Designing a small binder for a bacterial TF-B3 domain

A tryptophan on a helix, with a threonine and a glutamine close by, marks the site examined here on a bacterial TF-B3 domain-containing protein. Much of the surrounding surface is made of loops.

Target sequence: MGPAPEVSHATLRPWGGAEVSGREGAGGMGETRRIPVRQEDVWTLTQRNLSLWDILEFFPPDAIGPRGPKDPPPPYEVKPVTIQTDLGFSFETDIQYGTWMFRPRAPTQPGMMKWCRERGLEAGDVLVFEKLDERCYRLSLEKAGATRVG

The starting minibinder, 94 residues long: MSFLAYFKAMVPPDLLAMIEEVESEEELERRLQEYAEKEVDDFLNGDDGDYLFDEGLSPEEKRRQKERIAEQMRENYQNLFLYAKAYWRELRAQ

Here is the predicted structure of the unmutated complex.
């Protein structure tokens, strides 16, 4: 059996360019992180949210909290982040352990489900998070292709 | 922020305690996979409430959506476990 390349140390760098040297850290103001929408993700995004794992370092670690009251509390006070959407609404949220998603909200409330549905996500679209402040991010969608033709 | 500090902030306290007490990498790998499977099974068997899924979805489509989320959870845990094993090796090197 050959080696399992997917478990090599090279696969341990999912957290942007912010090596632990502190150079990039949680990203500076104005920096962005991008999450492309794959076909297999469309249902998840429209029903709940997406995993933030690939860009998790972009958010403050104390924004990560328990999924619900039965989970053990973390040793720190969980503090939310603010997400300003490109649809003119904002919401405050934490990030849930295990799923690493923003906390789900009903589709009638400000949250990722409402935004995903109202933006009409399609495969090939790109979610773009821009850091505006230590705990404030802008969320926008780059539609596949450019502006609609016609 | 250092890798170790960020990793500790990401993991549930019970998982962190298990990682710190395990004495061999073979046992660590087995315990990590058991942990992920339990978490995914709890999600799949739990009640997520109807607001997490569109009204009007068939039972089959709701099951498909839930299974897709579970697959994402499995991938996330495998990525987390690469860091868990790196952390464990650093503890053992001290």
């Amino acid at each position: 059996m050959g080696p399992a390349p997917e478990v090599s140390h090279a696969t341990l760098r999912p957290w942007g360019g912010a090596e632990v040297s502190g150079r990039e850290g949680a990203g500076g103001m104005g920096e962005t992180r991008r999450i492309p929408v794959r076909q297999e993700d469309v249902w998840t995004l429209t029903q709940r949210n997406l995993s933030l794992w690939d860009i998790l370092e972009f958010f403050p670690p104390d924004a990560i909290g328990p999924r619900g009251p039965k989970d053990p509390p973390p040793p720190y006070e969980v503090k939310p982040v603010t997400i300003q959407t490109d649809l003119g609404f904002s919401f405050e949220t934490d990030i849930q352990y295990g799923t690493w998603m923003f906390r789900p909200r009903a589709p009638t409330q400000p949250g990722m489900m409402k935004w995903c549905r109202e933006r009409g996500l399609e495969a090939g679209d790109v979610l773009v998070f821009e850091k505006l402040d230590e705990r404030c991010y802008r969320l926008s969608l780059e539609k596949a292709g450019a502006t609609r033709v016609g | 922020m250092s890798f170790l500090a960020y990793f500790k902030a990401m993991v549930p306290p019970d998982l962190l305690a298990m990682i710190e007490e395990v004495e061999s990498e073979e046992e660590l790998e087995r315990r990590l996979q058991e942990y992920a499977e339990k978490e995914v099974d709890d999600f799949l068997n739990g009640d997520d409430g109807d607001y997490l899924f569109d009204e009007g979805l068939s039972p089959e489509e709701k099951r498909r959506q839930k299974e897709r989320i579970a697959e994402q959870m499995r991938e996330n845990y495998q990525n987390l476990f690469l860091y868990a094993k790196a952390y464990w090796r650093e503890l053992r090197a001290q």

All structures here are computed, so every effect on binding is a prediction, not a measurement. Each mutant is built on and compared with the incumbent, the best design so far. The starting design has no reliable placement on the target.

What does Ser2Leu + Gly56Ser do to the binder? The pair brings a predicted gain and becomes the incumbent. The binder now settles into a definite position, yet neither loop residue keeps a steady hold on the target, so the contacts leave the gain unexplained.

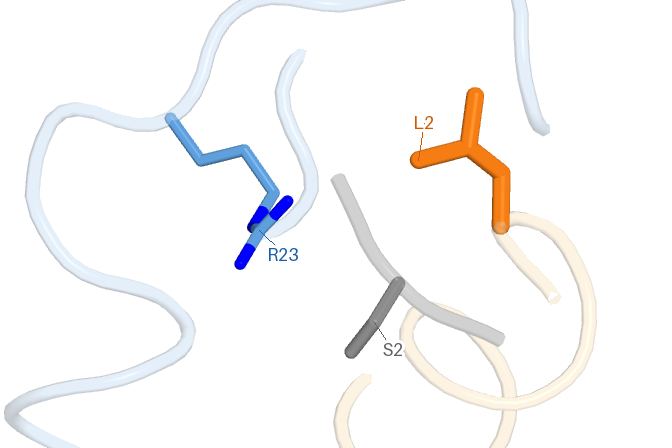
Ser2Leu near target Arg23, with the old binder overlaid on the new pose; old side chains are gray, new ones orange and target residues blue. Only one of the repeated predictions is pictured each time, with dashes for its possible hydrogen bonds; a bond that most other predictions lack is treated as absent in the text.

How does Arg68Glu, in the binder's fourth helix, fare? It is predicted to be harmful. Arg68 lies against target Glu40, and the mutant has no dependable pose. Putting one acid beside another plausibly causes repulsion.

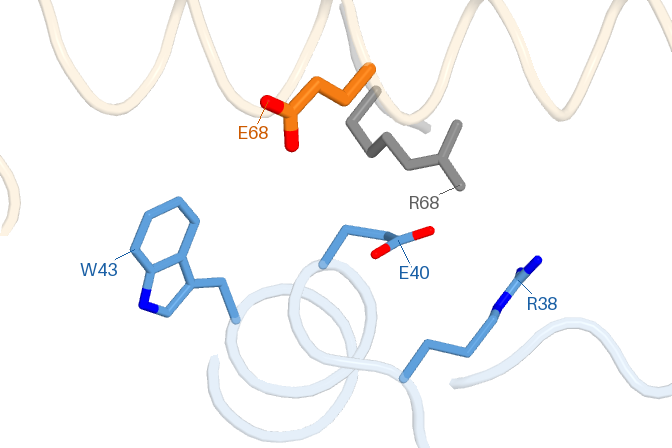
Arg68Glu overlaid on the earlier pose, with target Arg38, Glu40 and Trp43.

What about Asp48Arg, in a binder loop? The predicted loss is large. Binder Asp48 only grazes target Arg48, but with arginine in its place the model cannot place the binder with confidence. Positive charge probably suits this basic neighborhood poorly.

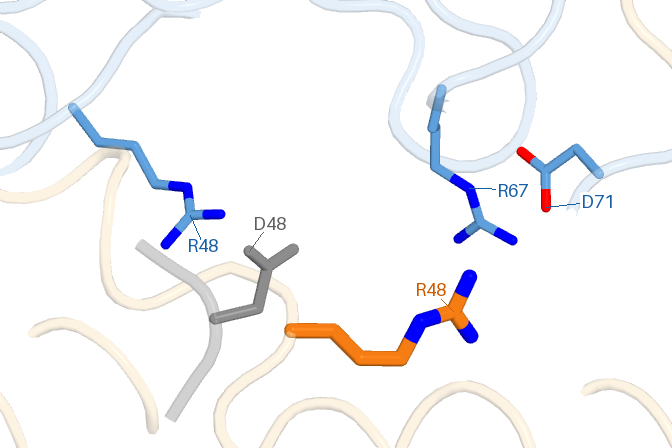
Asp48Arg overlaid on the earlier pose, with target Arg48, Arg67 and Asp71.

What follows from Gln65Leu, in the fourth helix? This mutant is predicted to bind far more tightly and takes over as incumbent. Glutamine rests on target Trp43 alone, whereas leucine also reaches Thr44 and Gln47, suggesting that a nonpolar side chain fits this helical face better. The binder shifts, adding a salt bridge from its Asp48 to target Arg67 and bringing its Tyr6 onto Trp15 and its Leu52 onto Ala106.

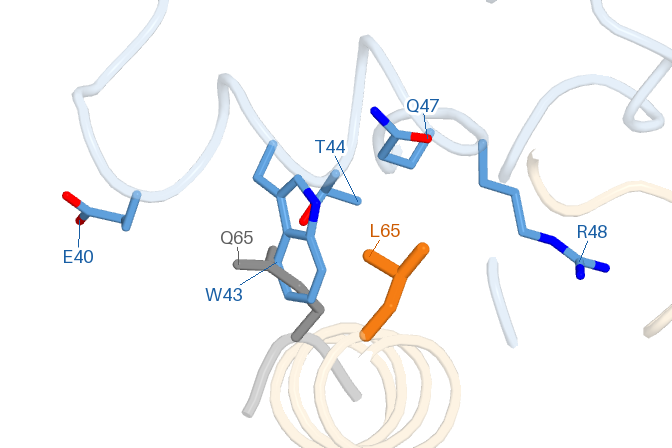
Gln65Leu with target Trp43, Thr44 and Gln47.

How does the binder respond to Asp54Trp + Leu65Ile + Asn76Ile + Tyr83Gln? The result is a predicted loss. Trp54 gives up the salt bridge to target Arg117, and Ile65 merely brushes Gln47. Ile76 still lies on target Trp53 and Trp100 but cannot hydrogen-bond to Ser51, while Gln83 leaves Arg13 and Trp15. The pose moves too, and no single substitution can be blamed.

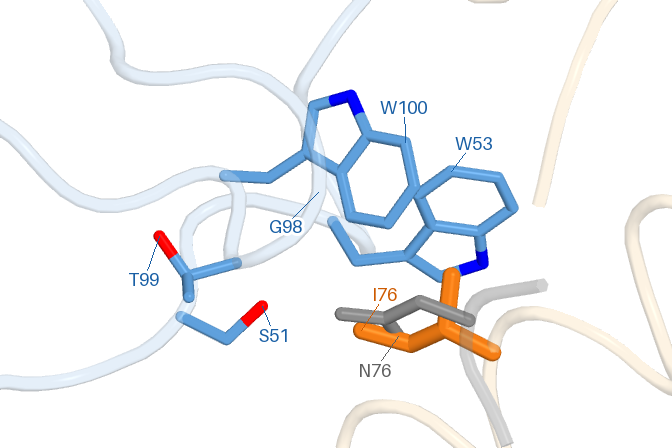
Asn76Ile with target Ser51, Trp53 and Trp100.

What is the effect of Asp54Ser + Leu65Glu? The pair is predicted to be very harmful, leaving no trustworthy pose. It removes the acid paired with target Arg117 and puts a charge where leucine covers Trp43. Burying a carboxylate is generally costly, though this mutant cannot separate the two effects.

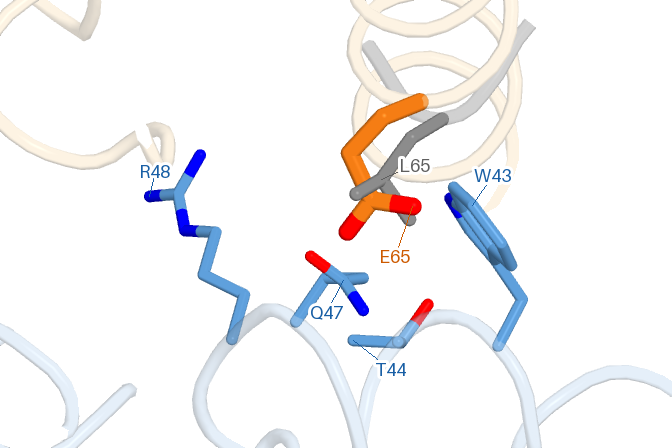
Leu65Glu with target Trp43, Thr44 and Gln47.

Does Tyr77Phe, also in the fourth helix, matter? It is predicted to weaken binding. Without its hydroxyl, the ring moves from target Gly98 to Tyr97. The binder shifts, gaining a hydrogen bond from its Tyr35 to Tyr97 but losing its Asp48 and Phe53 contacts with target Arg48, and the bridge to Arg67. The cost may lie in that rearrangement.

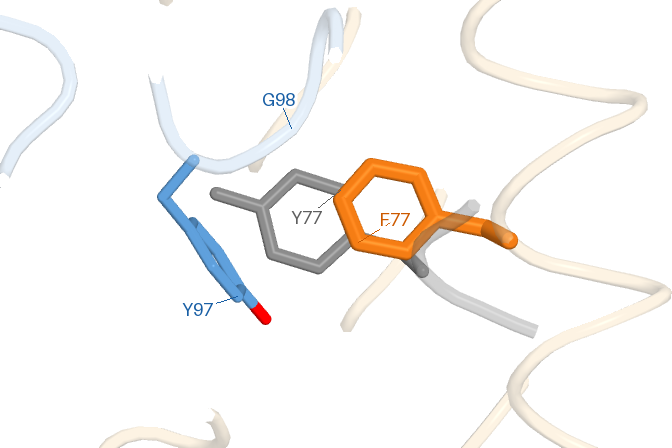
Tyr77Phe with target Tyr97 and Gly98.

Where does Tyr51Glu + Asp54Ser lead? These loop substitutions are predicted to be harmless, and the incumbent stays. Binder position 51 makes no lasting contact either way, and Ser54 trades the salt bridge for hydrogen bonds to target Gln47 and Arg117. This points to Leu65Glu as the likelier cause of the earlier large loss.

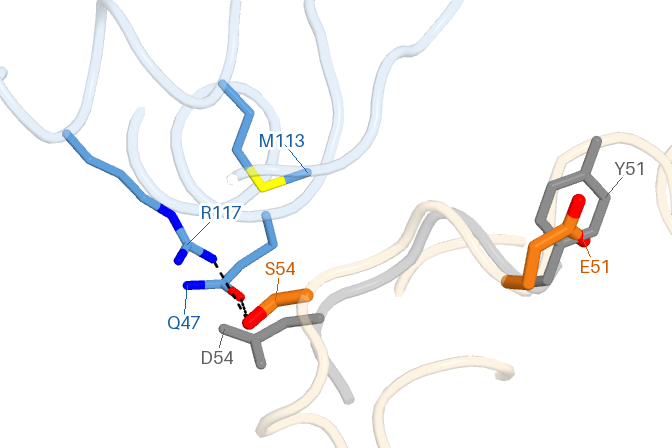
Asp54Ser and Tyr51Glu, with target Gln47, Met113 and Arg117.

What comes of Ala9Asp, in the first helix? The mutant is predicted to bind much more weakly. Alanine sits against target Pro61, whereas aspartate ends up on Val20 and pairs with Arg23. In the shifted pose, binder Tyr6 leaves Trp15 and Leu52 leaves Ala106. A new salt bridge apparently cannot repay the loss of a close nonpolar fit.

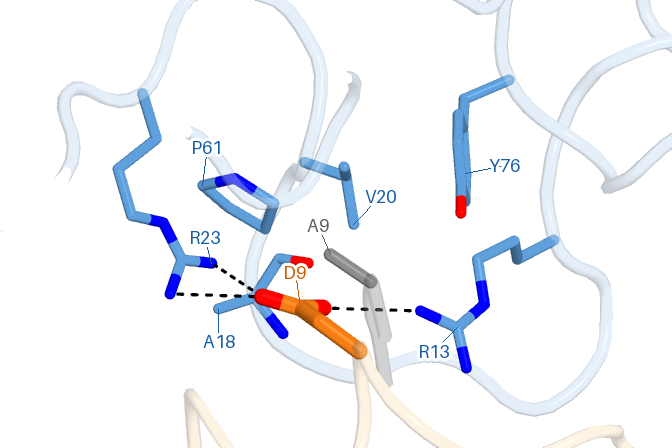
Ala9Asp with target Val20, Arg23 and Pro61.

And Asn79Lys, in the fourth helix? Predicted binding is about unchanged, so it is not kept. Lysine preserves the contact with target Trp53 and adds a salt bridge to target Asp54, but binder Asp48 loses its bonds to Arg48 and Arg67. These changes may cancel.

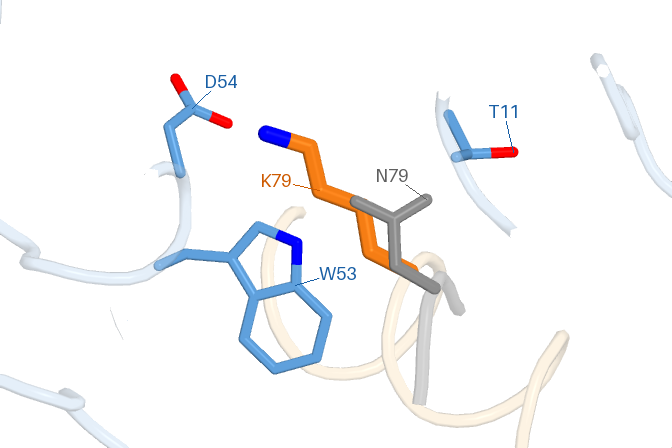
Asn79Lys with target Trp53 and Asp54.

How does Asp48Glu compare? It makes no real predicted difference and is set aside. The longer acid loses the backbone hydrogen bond to target Arg48 and the bridge to Arg67, only skimming Arg48 and Gly68, while binder Tyr6 gains a hydrogen bond to the Phe59 backbone. Given the arginine mutant, avoiding positive charge here seems to matter more than keeping that bridge.

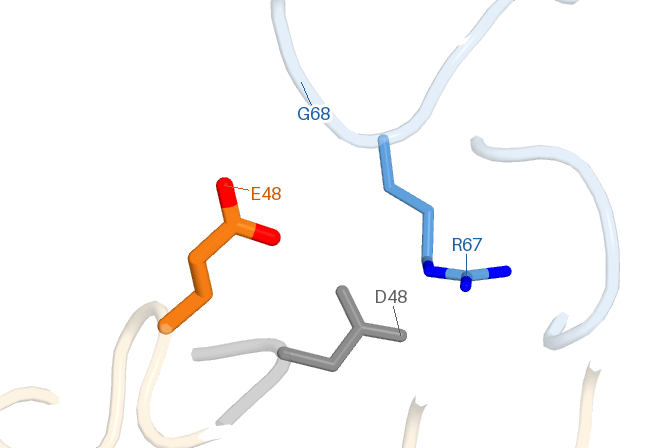
Asp48Glu with target Arg67 and Gly68.

What happens with Met73Ser, in the fourth helix? A loss is predicted. Methionine lies across target Gly98 and Thr99, which serine is probably too short to reach. Binder Asp48 also loses its bonds to the target.

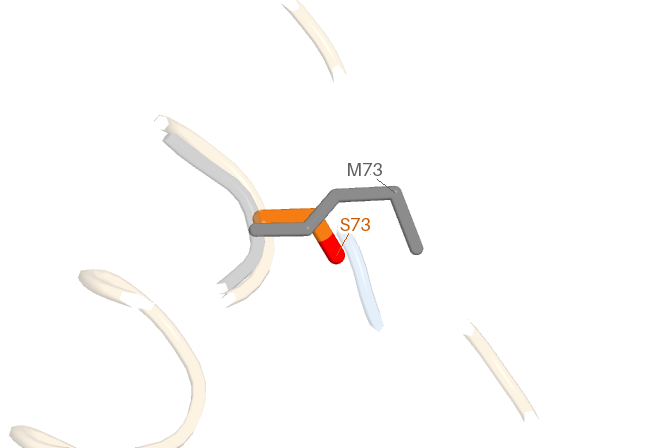
Met73Ser, with the old binder overlaid on the new pose and no target residue near enough to draw.

What does Phe43Arg + Leu52Ala change? The outcome is predicted to be neutral, and the incumbent stands. Binder position 43, in the third helix, goes from a faint touch on target Thr99 to an unfavorable approach to Arg48, and Ala52 drops leucine's contacts with Pro104 and Ala106. The shifted binder may compensate through its Ala9 on Val20 and its Met10 on Trp53 and Trp100.

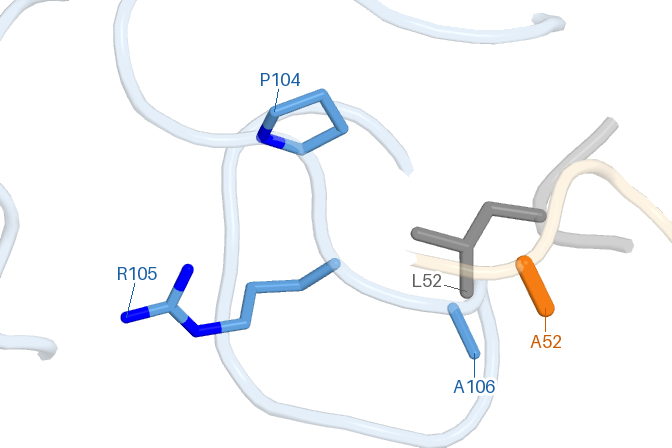
Leu52Ala with target Pro104, Arg105 and Ala106.

What does Leu80Trp, in the fourth helix, bring? A large predicted loss, with no convincing placement. Leucine nestles among target Trp15, Trp53 and Trp100, where a bulky indole probably has too little room.

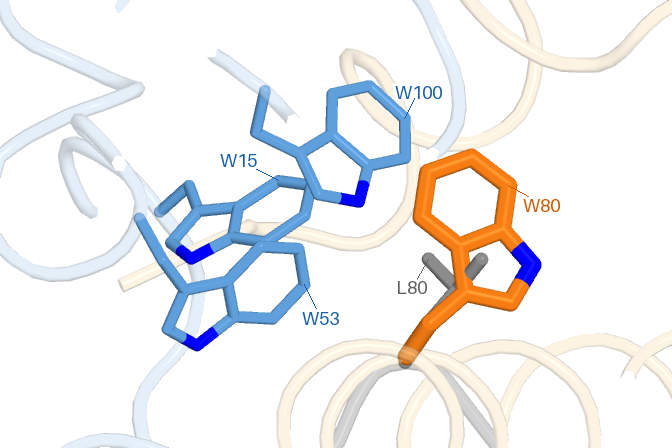
Leu80Trp overlaid on the earlier pose, with target Trp15, Trp53 and Trp100.

How does Leu57Phe + Arg68Leu turn out? It is predicted to be strongly harmful. Binder Leu57, in a loop, rests on target Gln47, but phenylalanine hardly reaches Gln47 or Arg117. Leu68 lies on Trp43, giving up arginine's hydrogen bond to the Glu40 backbone, and the pose shifts. Either substitution could contribute, though the result fits a preference for arginine at 68.

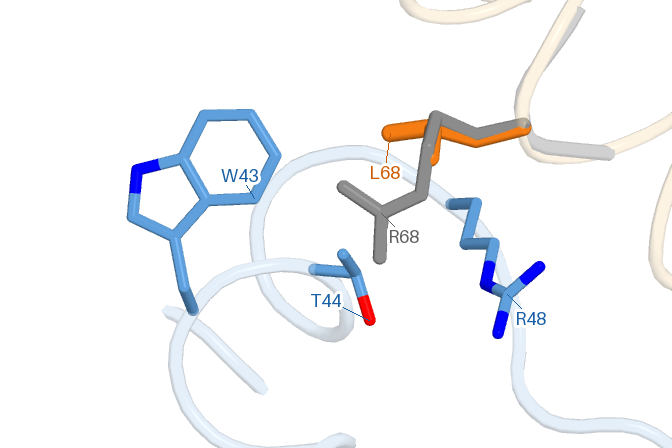
Arg68Leu, with the old binder overlaid on the new pose beside target Trp43, Thr44 and Arg48.

What results from Phe3Gln + Tyr51Glu + Tyr77Phe + Tyr83Phe? The combination is predicted to be helpful and becomes the incumbent. Gln3 releases target Pro14, Phe83 releases Arg13 and Trp15, and Glu51 stays uninvolved. Phe77 now covers both Tyr97 and Gly98. As the binder shifts, its Tyr6 leaves Trp15 and hydrogen-bonds to the backbone of target Leu56 and Phe59. That new seating may explain the gain, but no one substitution earns the credit, and Tyr77Phe alone gives a predicted loss.

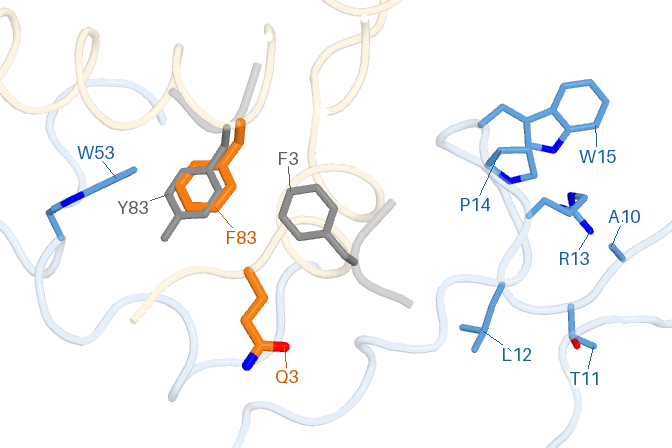
Tyr83Phe and Phe3Gln, with target Arg13, Pro14 and Trp15.

What do we get from Asp48Glu + Leu65Gln + Lys85Arg + Tyr87His? Binding is predicted to be far weaker. Glu48 loses the bridge to target Arg67, and Gln65 hydrogen-bonds to Gln47 and keeps Trp43 but leaves Thr44. Binder positions 85 and 87 have no stable contacts before or after, and the first helix slips from target Pro60, Pro61 and Ile64. The earlier single substitutions at 48 and 65 make Leu65Gln the main suspect.

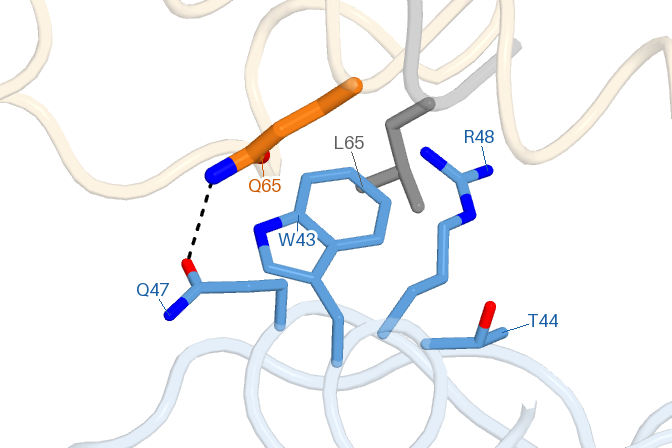
Leu65Gln with target Trp43, Thr44 and Gln47.

The best design overall carries Ser2Leu + Phe3Gln + Tyr51Glu + Gly56Ser + Gln65Leu + Tyr77Phe + Tyr83Phe. It has a confidently modeled interface and a large predicted gain over the start.

Its sequence: MLQLAYFKAMVPPDLLAMIEEVESEEELERRLQEYAEKEVDDFLNGDDGDELFDESLSPEEKRRLKERIAEQMRENFQNLFLFAKAYWRELRAQ

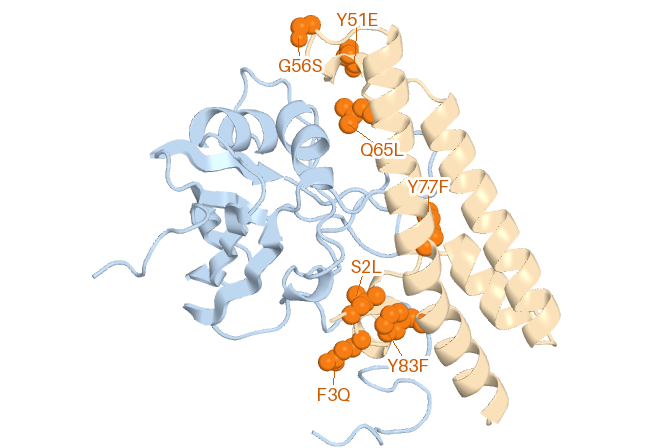
The final complex, with the target pale blue, the binder pale orange and side chains that differ from the start as orange spheres.

The predictions favor a binder whose fourth helix carries much of the interface. They prefer leucine at binder position 65 against target Trp43, Thr44 and Gln47, and arginine at 68 beside Glu40 and Asp41. They also favor a long nonpolar side chain at 73 over Gly98 and Thr99, and leucine rather than tryptophan at 80 against Trp53. In the final model, binder Asn76 bonds to target Ser51 and Phe77 covers Tyr97, while the first helix sets Tyr6, a small Ala9 and Met10 along the target loop from Leu56 to Ile64.

In the binder's loops, the predictions accept either acid at 48 and aspartate or serine at 54. They argue against arginine at 48, acids at 9 and 68, a polar or charged residue at 65, and serine at 73. A new salt bridge alone is no assurance of a predicted gain, because a substitution can move the whole binder.